User: The target is an MmcQ/YjbR family DNA-binding protein from Myxococcota. Its sequence, possibly a single domain, is: MTDDHLSALLALCEAGKKDKEGWFHLPEGRHLTLYAAFNGASLSVARIADVKRDGELVVARTVKGETYMLAISDLFAGAVEASPAQSRKAGFV

The starting design is a 93-residue minibinder: MSEEELEAIRRARSPEEAVAVLLKILFKRMSEEEVVRVIREFLESYGVGGGFIIFIRPRRESDDDDDDVVTIEIRMSEETMRAFLRFLREILQ

This is the structural model for those sequences.
Amino acid sequence: MTDDHLSALLALCEAGKKDKEGWFHLPEGRHLTLYAAFNGASLSVARIADVKRDGELVVARTVKGETYMLAISDLFAGAVEASPAQSRKAGFV
Amino acid sequence: MSEEELEAIRRARSPEEAVAVLLKILFKRMSEEEVVRVIREFLESYGVGGGFIIFIRPRRESDDDDDDVVTIEIRMSEETMRAFLRFLREILQ
């Protein structure tokens, strides 16, 4: 994954500015999923709440408090998930 | 390293288990920022494509001295894992 790709994902999440320690804190209702692969295996890191980039290392913290440390070169995609409450408004009809 | 830490390393049955033990020692001795920097240095030194580390960390706010605070899972090629193991041993000497 390129720096531009990661920056675009963070912009889609409306992450804002990183804090003084370099963490992006994703707003409530916006969840990031990152997809990593190596040697034919794959991993998804779902419902990310916080992201830090330090050189080639991406650190992701999930809403469950799990921490993942990943090489950015192993990331190939991301998805942004909207809040379930916002998604349910379409069901009034 | 303490005698308990050395014994845990000796009991490791695989390079994967040895890396997990050494990482647990790092997390006990260092702040999260310092661990991130250590892992970033390894990634930049070896230029790994297809290497990443997964950390699963349960959160406990008021718990007695329990031994299973952190669960660590590793995803690396065998060659990268051996290099990472060597790197960690050098840091913890």

How does it sit?

Advisor: The binder's third helix lays V36, I39 and L43 against a patch around target L57, while binder E32 and R40 form salt bridges with target R61 and D54. Its first strand, including F52, I54 and F55, runs beside target T67 to L70. All structures and outcomes here are model predictions, untested by experiment.

User: What happens with E33→K, F52→P and I54→L in the binder?

Advisor: E33 sits near the like-charged target E21; F52 contacts target F38, L43, L70 and D74, and I54 target L43 and Y68. Predicted affinity is far lower, with no reliable placement. Proline lacks a backbone NH and may disrupt the strand, though no change is isolated.

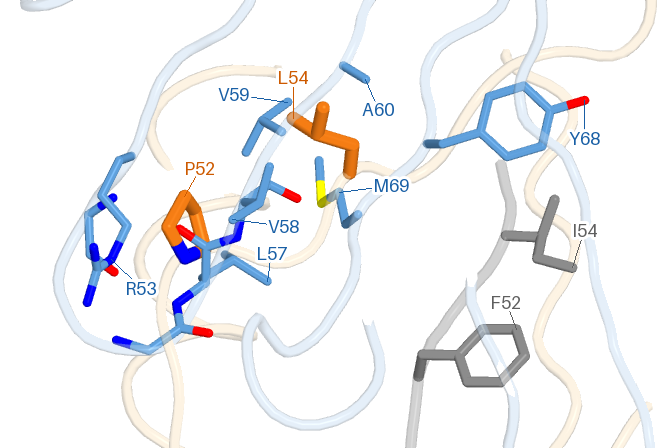
F52→P and I54→L overlaid on the earlier pose near target L57, Y68 and M69, with old side chains gray, new ones orange and target residues blue. In every panel, a dashed line is a polar contact in that particular model; the description keeps to bonds found in a majority of the models.

User: And E32→P, I54→L and F55→Y?

Advisor: E32 pairs with target R61, I54 meets target L43 and Y68, and F55 rests on target T67. Computed binding goes down sharply, and the pose is uncertain. Losing the salt bridge could matter, as could I54→L, shared with the previous variant.

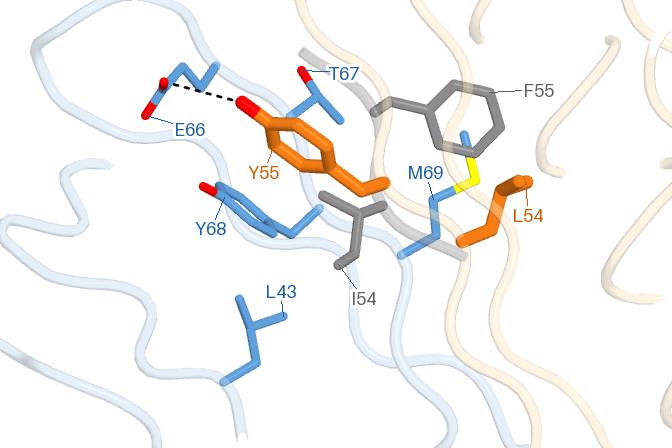
F55→Y and I54→L near target L43, T67 and Y68.

User: What about E44→A?

Advisor: E44, on the third helix, only grazes target G55 and E56. Predicted affinity holds level. Alanine makes no lasting contact, and binder F27 and V36 lose some packing, but the glutamate seems dispensable.

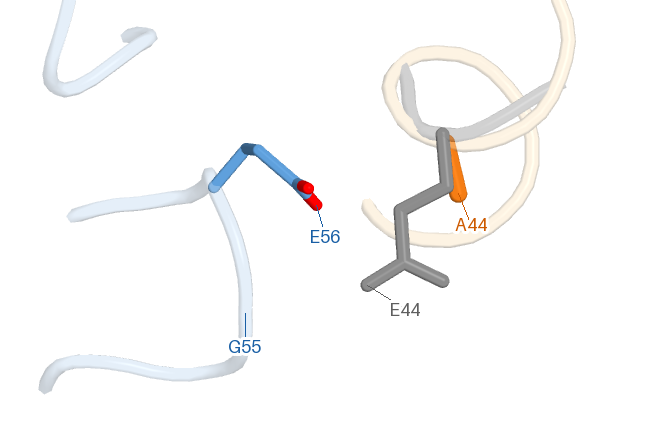
E44→A beside target G55 and E56.

User: How do E44→D, F52→I and I54→E fare?

Advisor: E44 is peripheral, while F52 and I54 cover the hydrophobic surface around target L43. Computed binding goes far down, leaving no trustworthy pose. A charge against that surface is a plausible cause, though not separately tested.

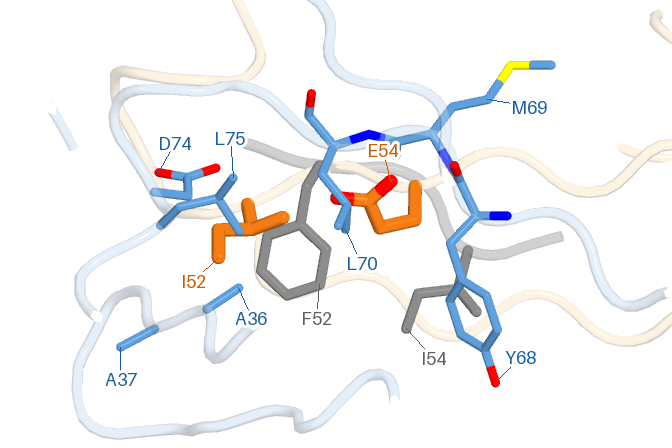
F52→I and I54→E overlaid on the earlier pose near target Y68, L70 and D74.

User: And E44→Y?

Advisor: This replaces the same light touch on target G55 and E56. Predicted affinity is lower, so the starting design remains the current lead. Tyrosine finds no stable partner, and the contacts do not explain why it does worse than alanine.

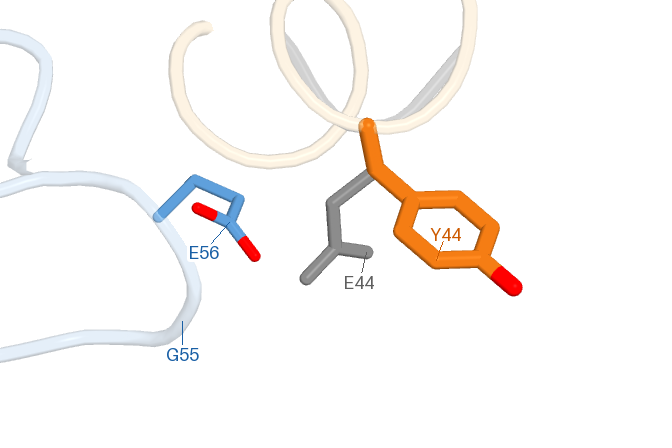
E44→Y beside target G55 and E56.

User: What about E32→L, E33→R and I53→L?

Advisor: E32 and E33 lie by target R61 and E21 respectively, and strand residue I53 brushes target M69 and L70. The variant has much lower predicted affinity and no dependable pose. Removing both acids may leave target R61 facing an unfavorable charge.

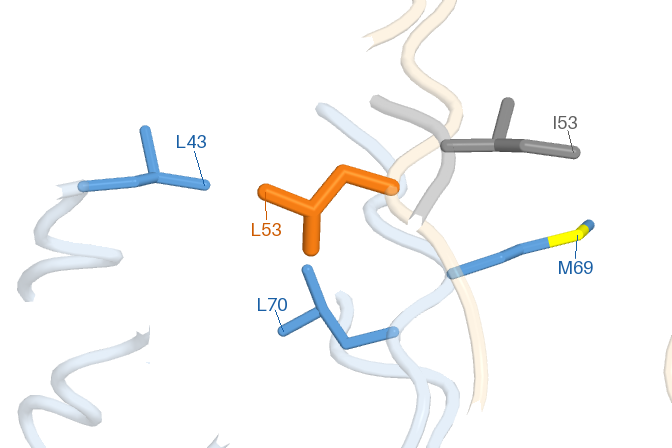
I53→L overlaid on the earlier pose near target L43, M69 and L70.

User: What does V36→I do?

Advisor: V36 sits against target D54, L57 and V59. Computed binding goes up, making this the current lead. Isoleucine contacts target K52 and V59, while binder E33 gains packing with target E21 and a hydrogen bond to target W23. The extra carbon may reseat the helix in this setting.

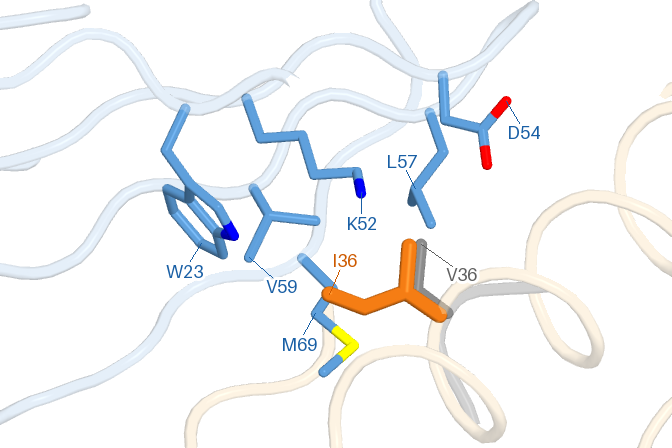
V36→I among target W23, K52, L57 and V59.

User: And I39→V?

Advisor: One helical turn along, I39 touches target L57 and M69. Predicted affinity hardly moves, and the change is not kept. Valine reaches both partners, which probably suffices, although binder R57 and P58 lose contacts with target E66 and G65.

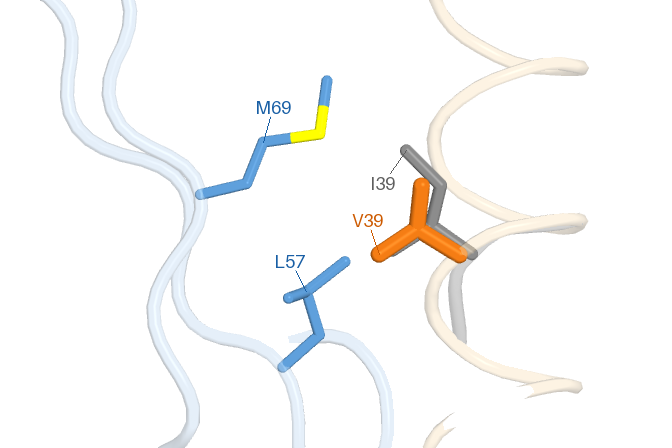
I39→V against target L57 and M69.

User: What about E78→P?

Advisor: E78, in the fourth helix, has no regular target partner. Computed binding stays about the same. Proline has none either, which likely explains the indifference.

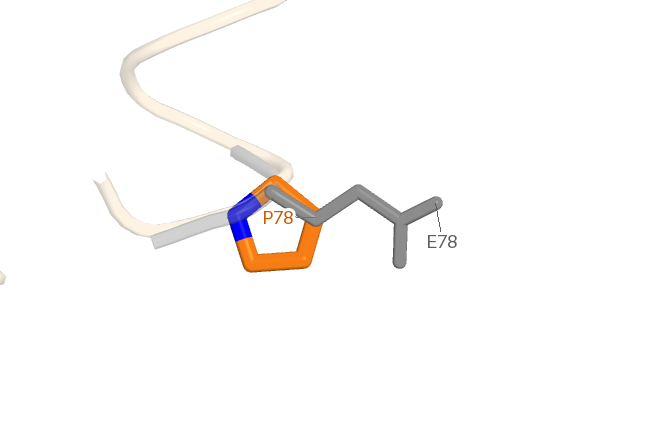
E78→P, with no target residue close enough to draw.

User: And I56→Q?

Advisor: I56 makes a backbone hydrogen bond with the backbone of target T67. Predicted affinity is much lower, and the model cannot place the binder reliably. Glutamine could form that bond too, so the strand may need a hydrophobic, beta-branched side chain to hold its shape.

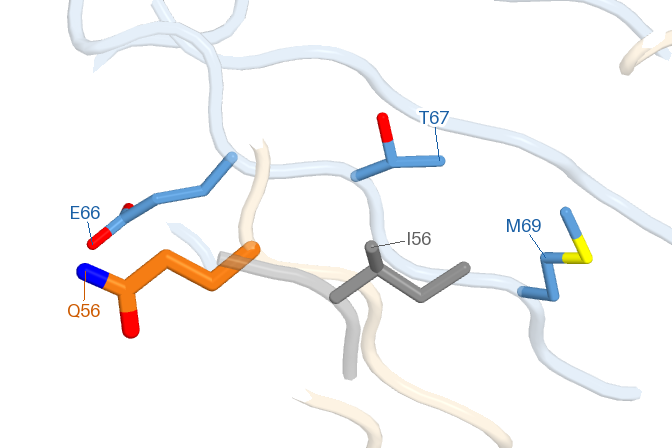
I56→Q overlaid on the earlier pose near target E66, T67 and M69.

User: How about L43→M, I56→V and S77→E?

Advisor: Binder L43 contacts target L57 and A71, I56 pairs with target T67, and loop residue S77 skims target N39. Predicted affinity is higher, and all three enter the current lead. Methionine adds target E56, valine preserves the backbone bond, and E77 brushes target F38. Binder I36 also reaches target M69, and G49 bonds to target S73, though R57 loses its salt bridge. Broader packing may help, but the credit cannot be divided.

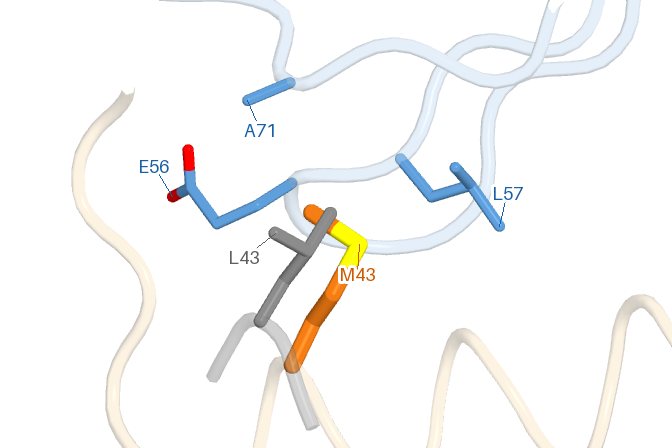
L43→M beside target E56, L57 and A71.

User: What of E33→R, M43→L and R75→N?

Advisor: E33 now hydrogen-bonds to target W23 and forms salt bridges with target K52 and R61. M43 covers target E56, L57 and A71, and R75 leans on target F38. Computed binding goes down steeply, and the binder sits differently. R33 has no steady partner, while binder L43 and N75 meet target F76 and H5. Reversing the charge beside two basic residues is a likely contributor.

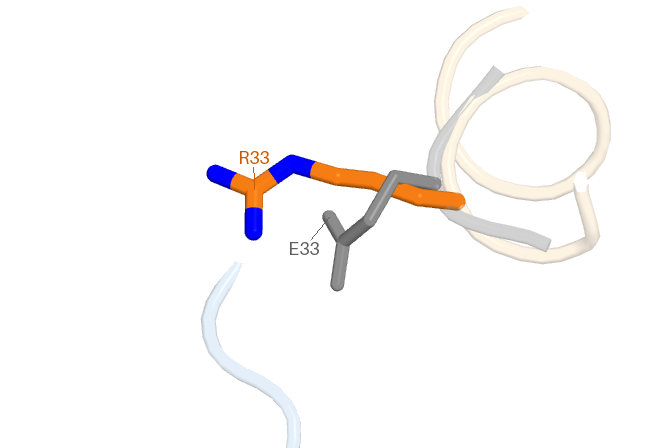
E33→R with the old binder overlaid on the new pose, and no target residue close enough to draw.

User: And F52→K?

Advisor: F52's backbone hydrogen-bonds to target A71 and D74. Predicted affinity is far lower. Lysine touches target F38 and forms a salt bridge with target D74, but those backbone bonds disappear, along with the ones from binder G49 and G51. The new charge pair apparently cannot replace a well-seated strand and loop.

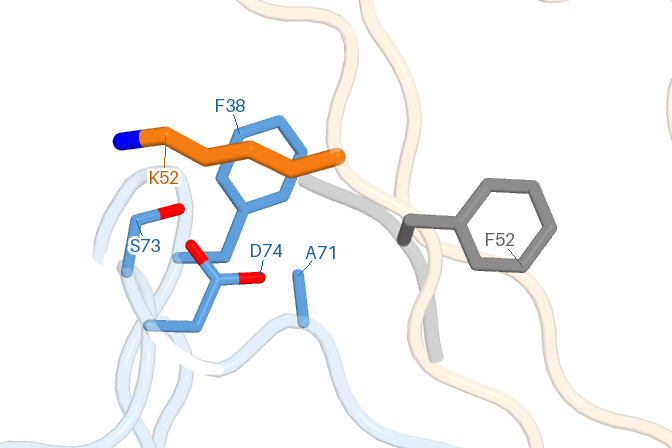
F52→K near target F38, A71, S73 and D74.

User: What about G49→K, F55→R and S62→P?

Advisor: G49's backbone bonds to target S73, F55 lies on target E66 and Y68, and loop residue S62 has no persistent contact. Up goes computed binding, and this becomes the current lead. K49 keeps the backbone bond, and P62 stays clear. R55 forms a salt bridge with target E66 and both hydrogen-bonds to and rests on target Y68. Binder F27, I53 and V56 gain packing too. Arginine suits that acidic and aromatic pair, but its own contribution is not isolated.

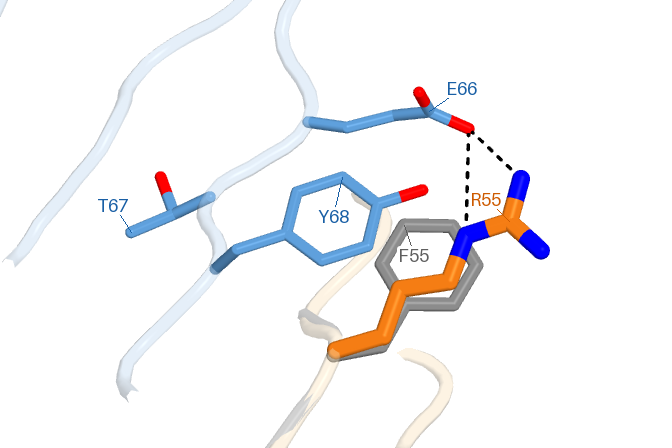
F55→R beside target E66, T67 and Y68.

User: And R40→D?

Advisor: R40 lies against target D54 and L57, forming a salt bridge with the former. Computed binding is essentially unchanged. Aspartate keeps both contacts despite facing a like charge, so that bridge probably contributes little.

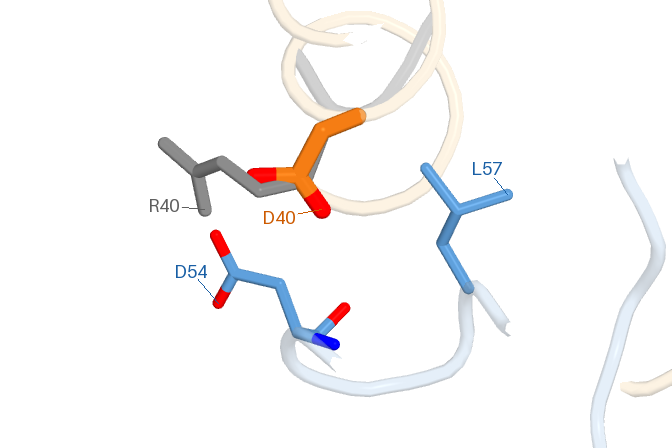
R40→D near target D54 and L57.

User: How do R40→F, M43→T and K49→V fare?

Advisor: R40 pairs with target D54, M43 spans target E56, L57 and A71, and K49's backbone holds target S73. Predicted affinity is similar, so none is kept. F40 contacts target D54 and L57, V49 retains the backbone bond, and T43 only just reaches target L57. New packing from binder E32 and F52 may offset losses there and at F27 and V56.

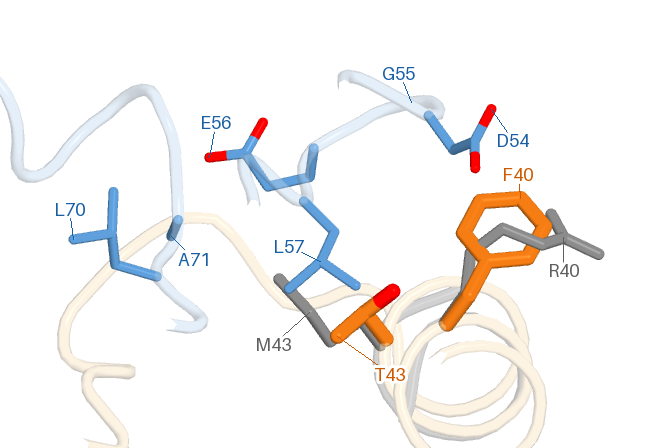
R40→F and M43→T near target D54, E56, L57 and A71.

User: What about I36→T, R55→E and R57→Y?

Advisor: I36 touches target W23, V59 and M69, R55 engages target E66 and Y68, and R57 rests on target E66. There is little difference in computed binding. T36 makes only faint contact, E55 lies against target L43 and Y68, and Y57 stays on target E66. Neither the isoleucine nor R55's salt bridge seems essential here.

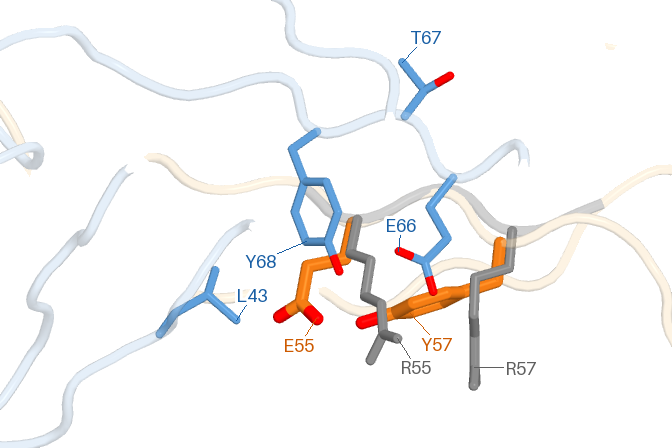
R55→E and R57→Y near target L43, E66 and Y68.

User: And I36→V, I39→V and R75→L?

Advisor: I36 and I39 cover target W23, L57, V59 and M69, while R75 meets target F38 and L43. Predicted affinity stays comparable. V36 keeps only target V59, V39 keeps both its partners, and L75 retains target F38. Isoleucine's earlier advantage at 36 may depend on its surroundings.

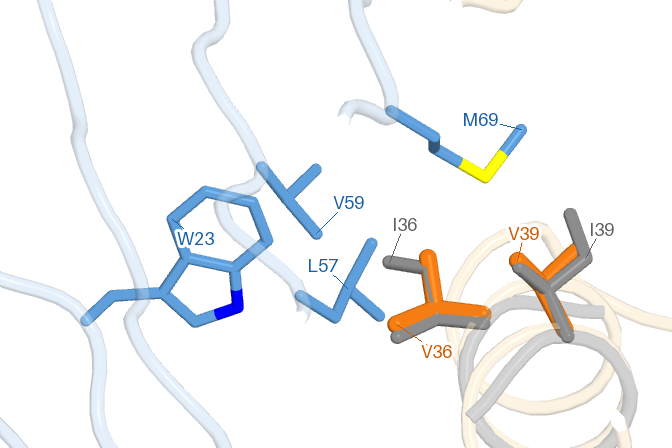
I36→V and I39→V near target W23, L57, V59 and M69.

User: Which design comes out best?

Advisor: The one carrying V36→I, L43→M, G49→K, F55→R, I56→V, S62→P and S77→E. Its predicted affinity is far higher than the start's, with a confidently modelled interface.

Its sequence is: MSEEELEAIRRARSPEEAVAVLLKILFKRMSEEEVIRVIREFMESYGVKGGFIIRVRPRREPDDDDDDVVTIEIRMEEETMRAFLRFLREILQ

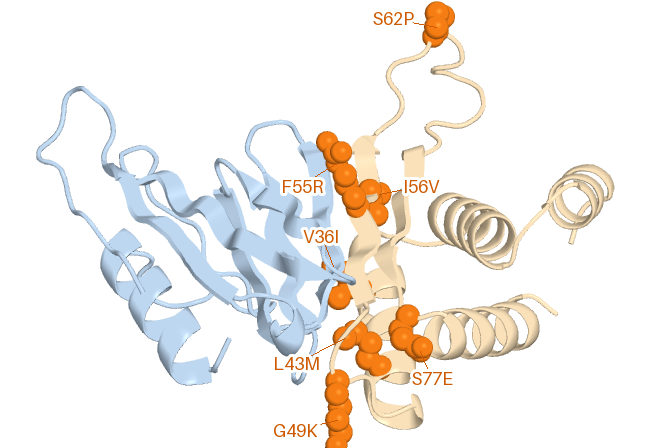
The final complex, with the target pale blue, the binder pale orange and side chains that differ from the start as orange spheres.

User: What does this target want from a binder?

Advisor: The predictions favor a strand whose backbone at binder positions 52, 54 and 56 pairs with target A71, M69 and T67, following a loop that bonds to target S73 and D74. They favor phenylalanine at 52, isoleucine at 53 and 54, and valine or isoleucine at 56.

On the binder's helix, the best design puts hydrophobic side chains at 36, 39 and 43 over target W23, L57, V59 and M69, though smaller ones are tolerated. Glutamates at 32 and 33 suit target R61 and K52. Arginine fits at 55, but its charge, like that at 40, appears optional.

The clearest changes to avoid are lysine at 52, glutamine at 56 and, less severely, tyrosine at 44. Replacing the acids at 32 and 33, or the isoleucines at 53 and 54, also looks risky, although those changes occur only in combinations.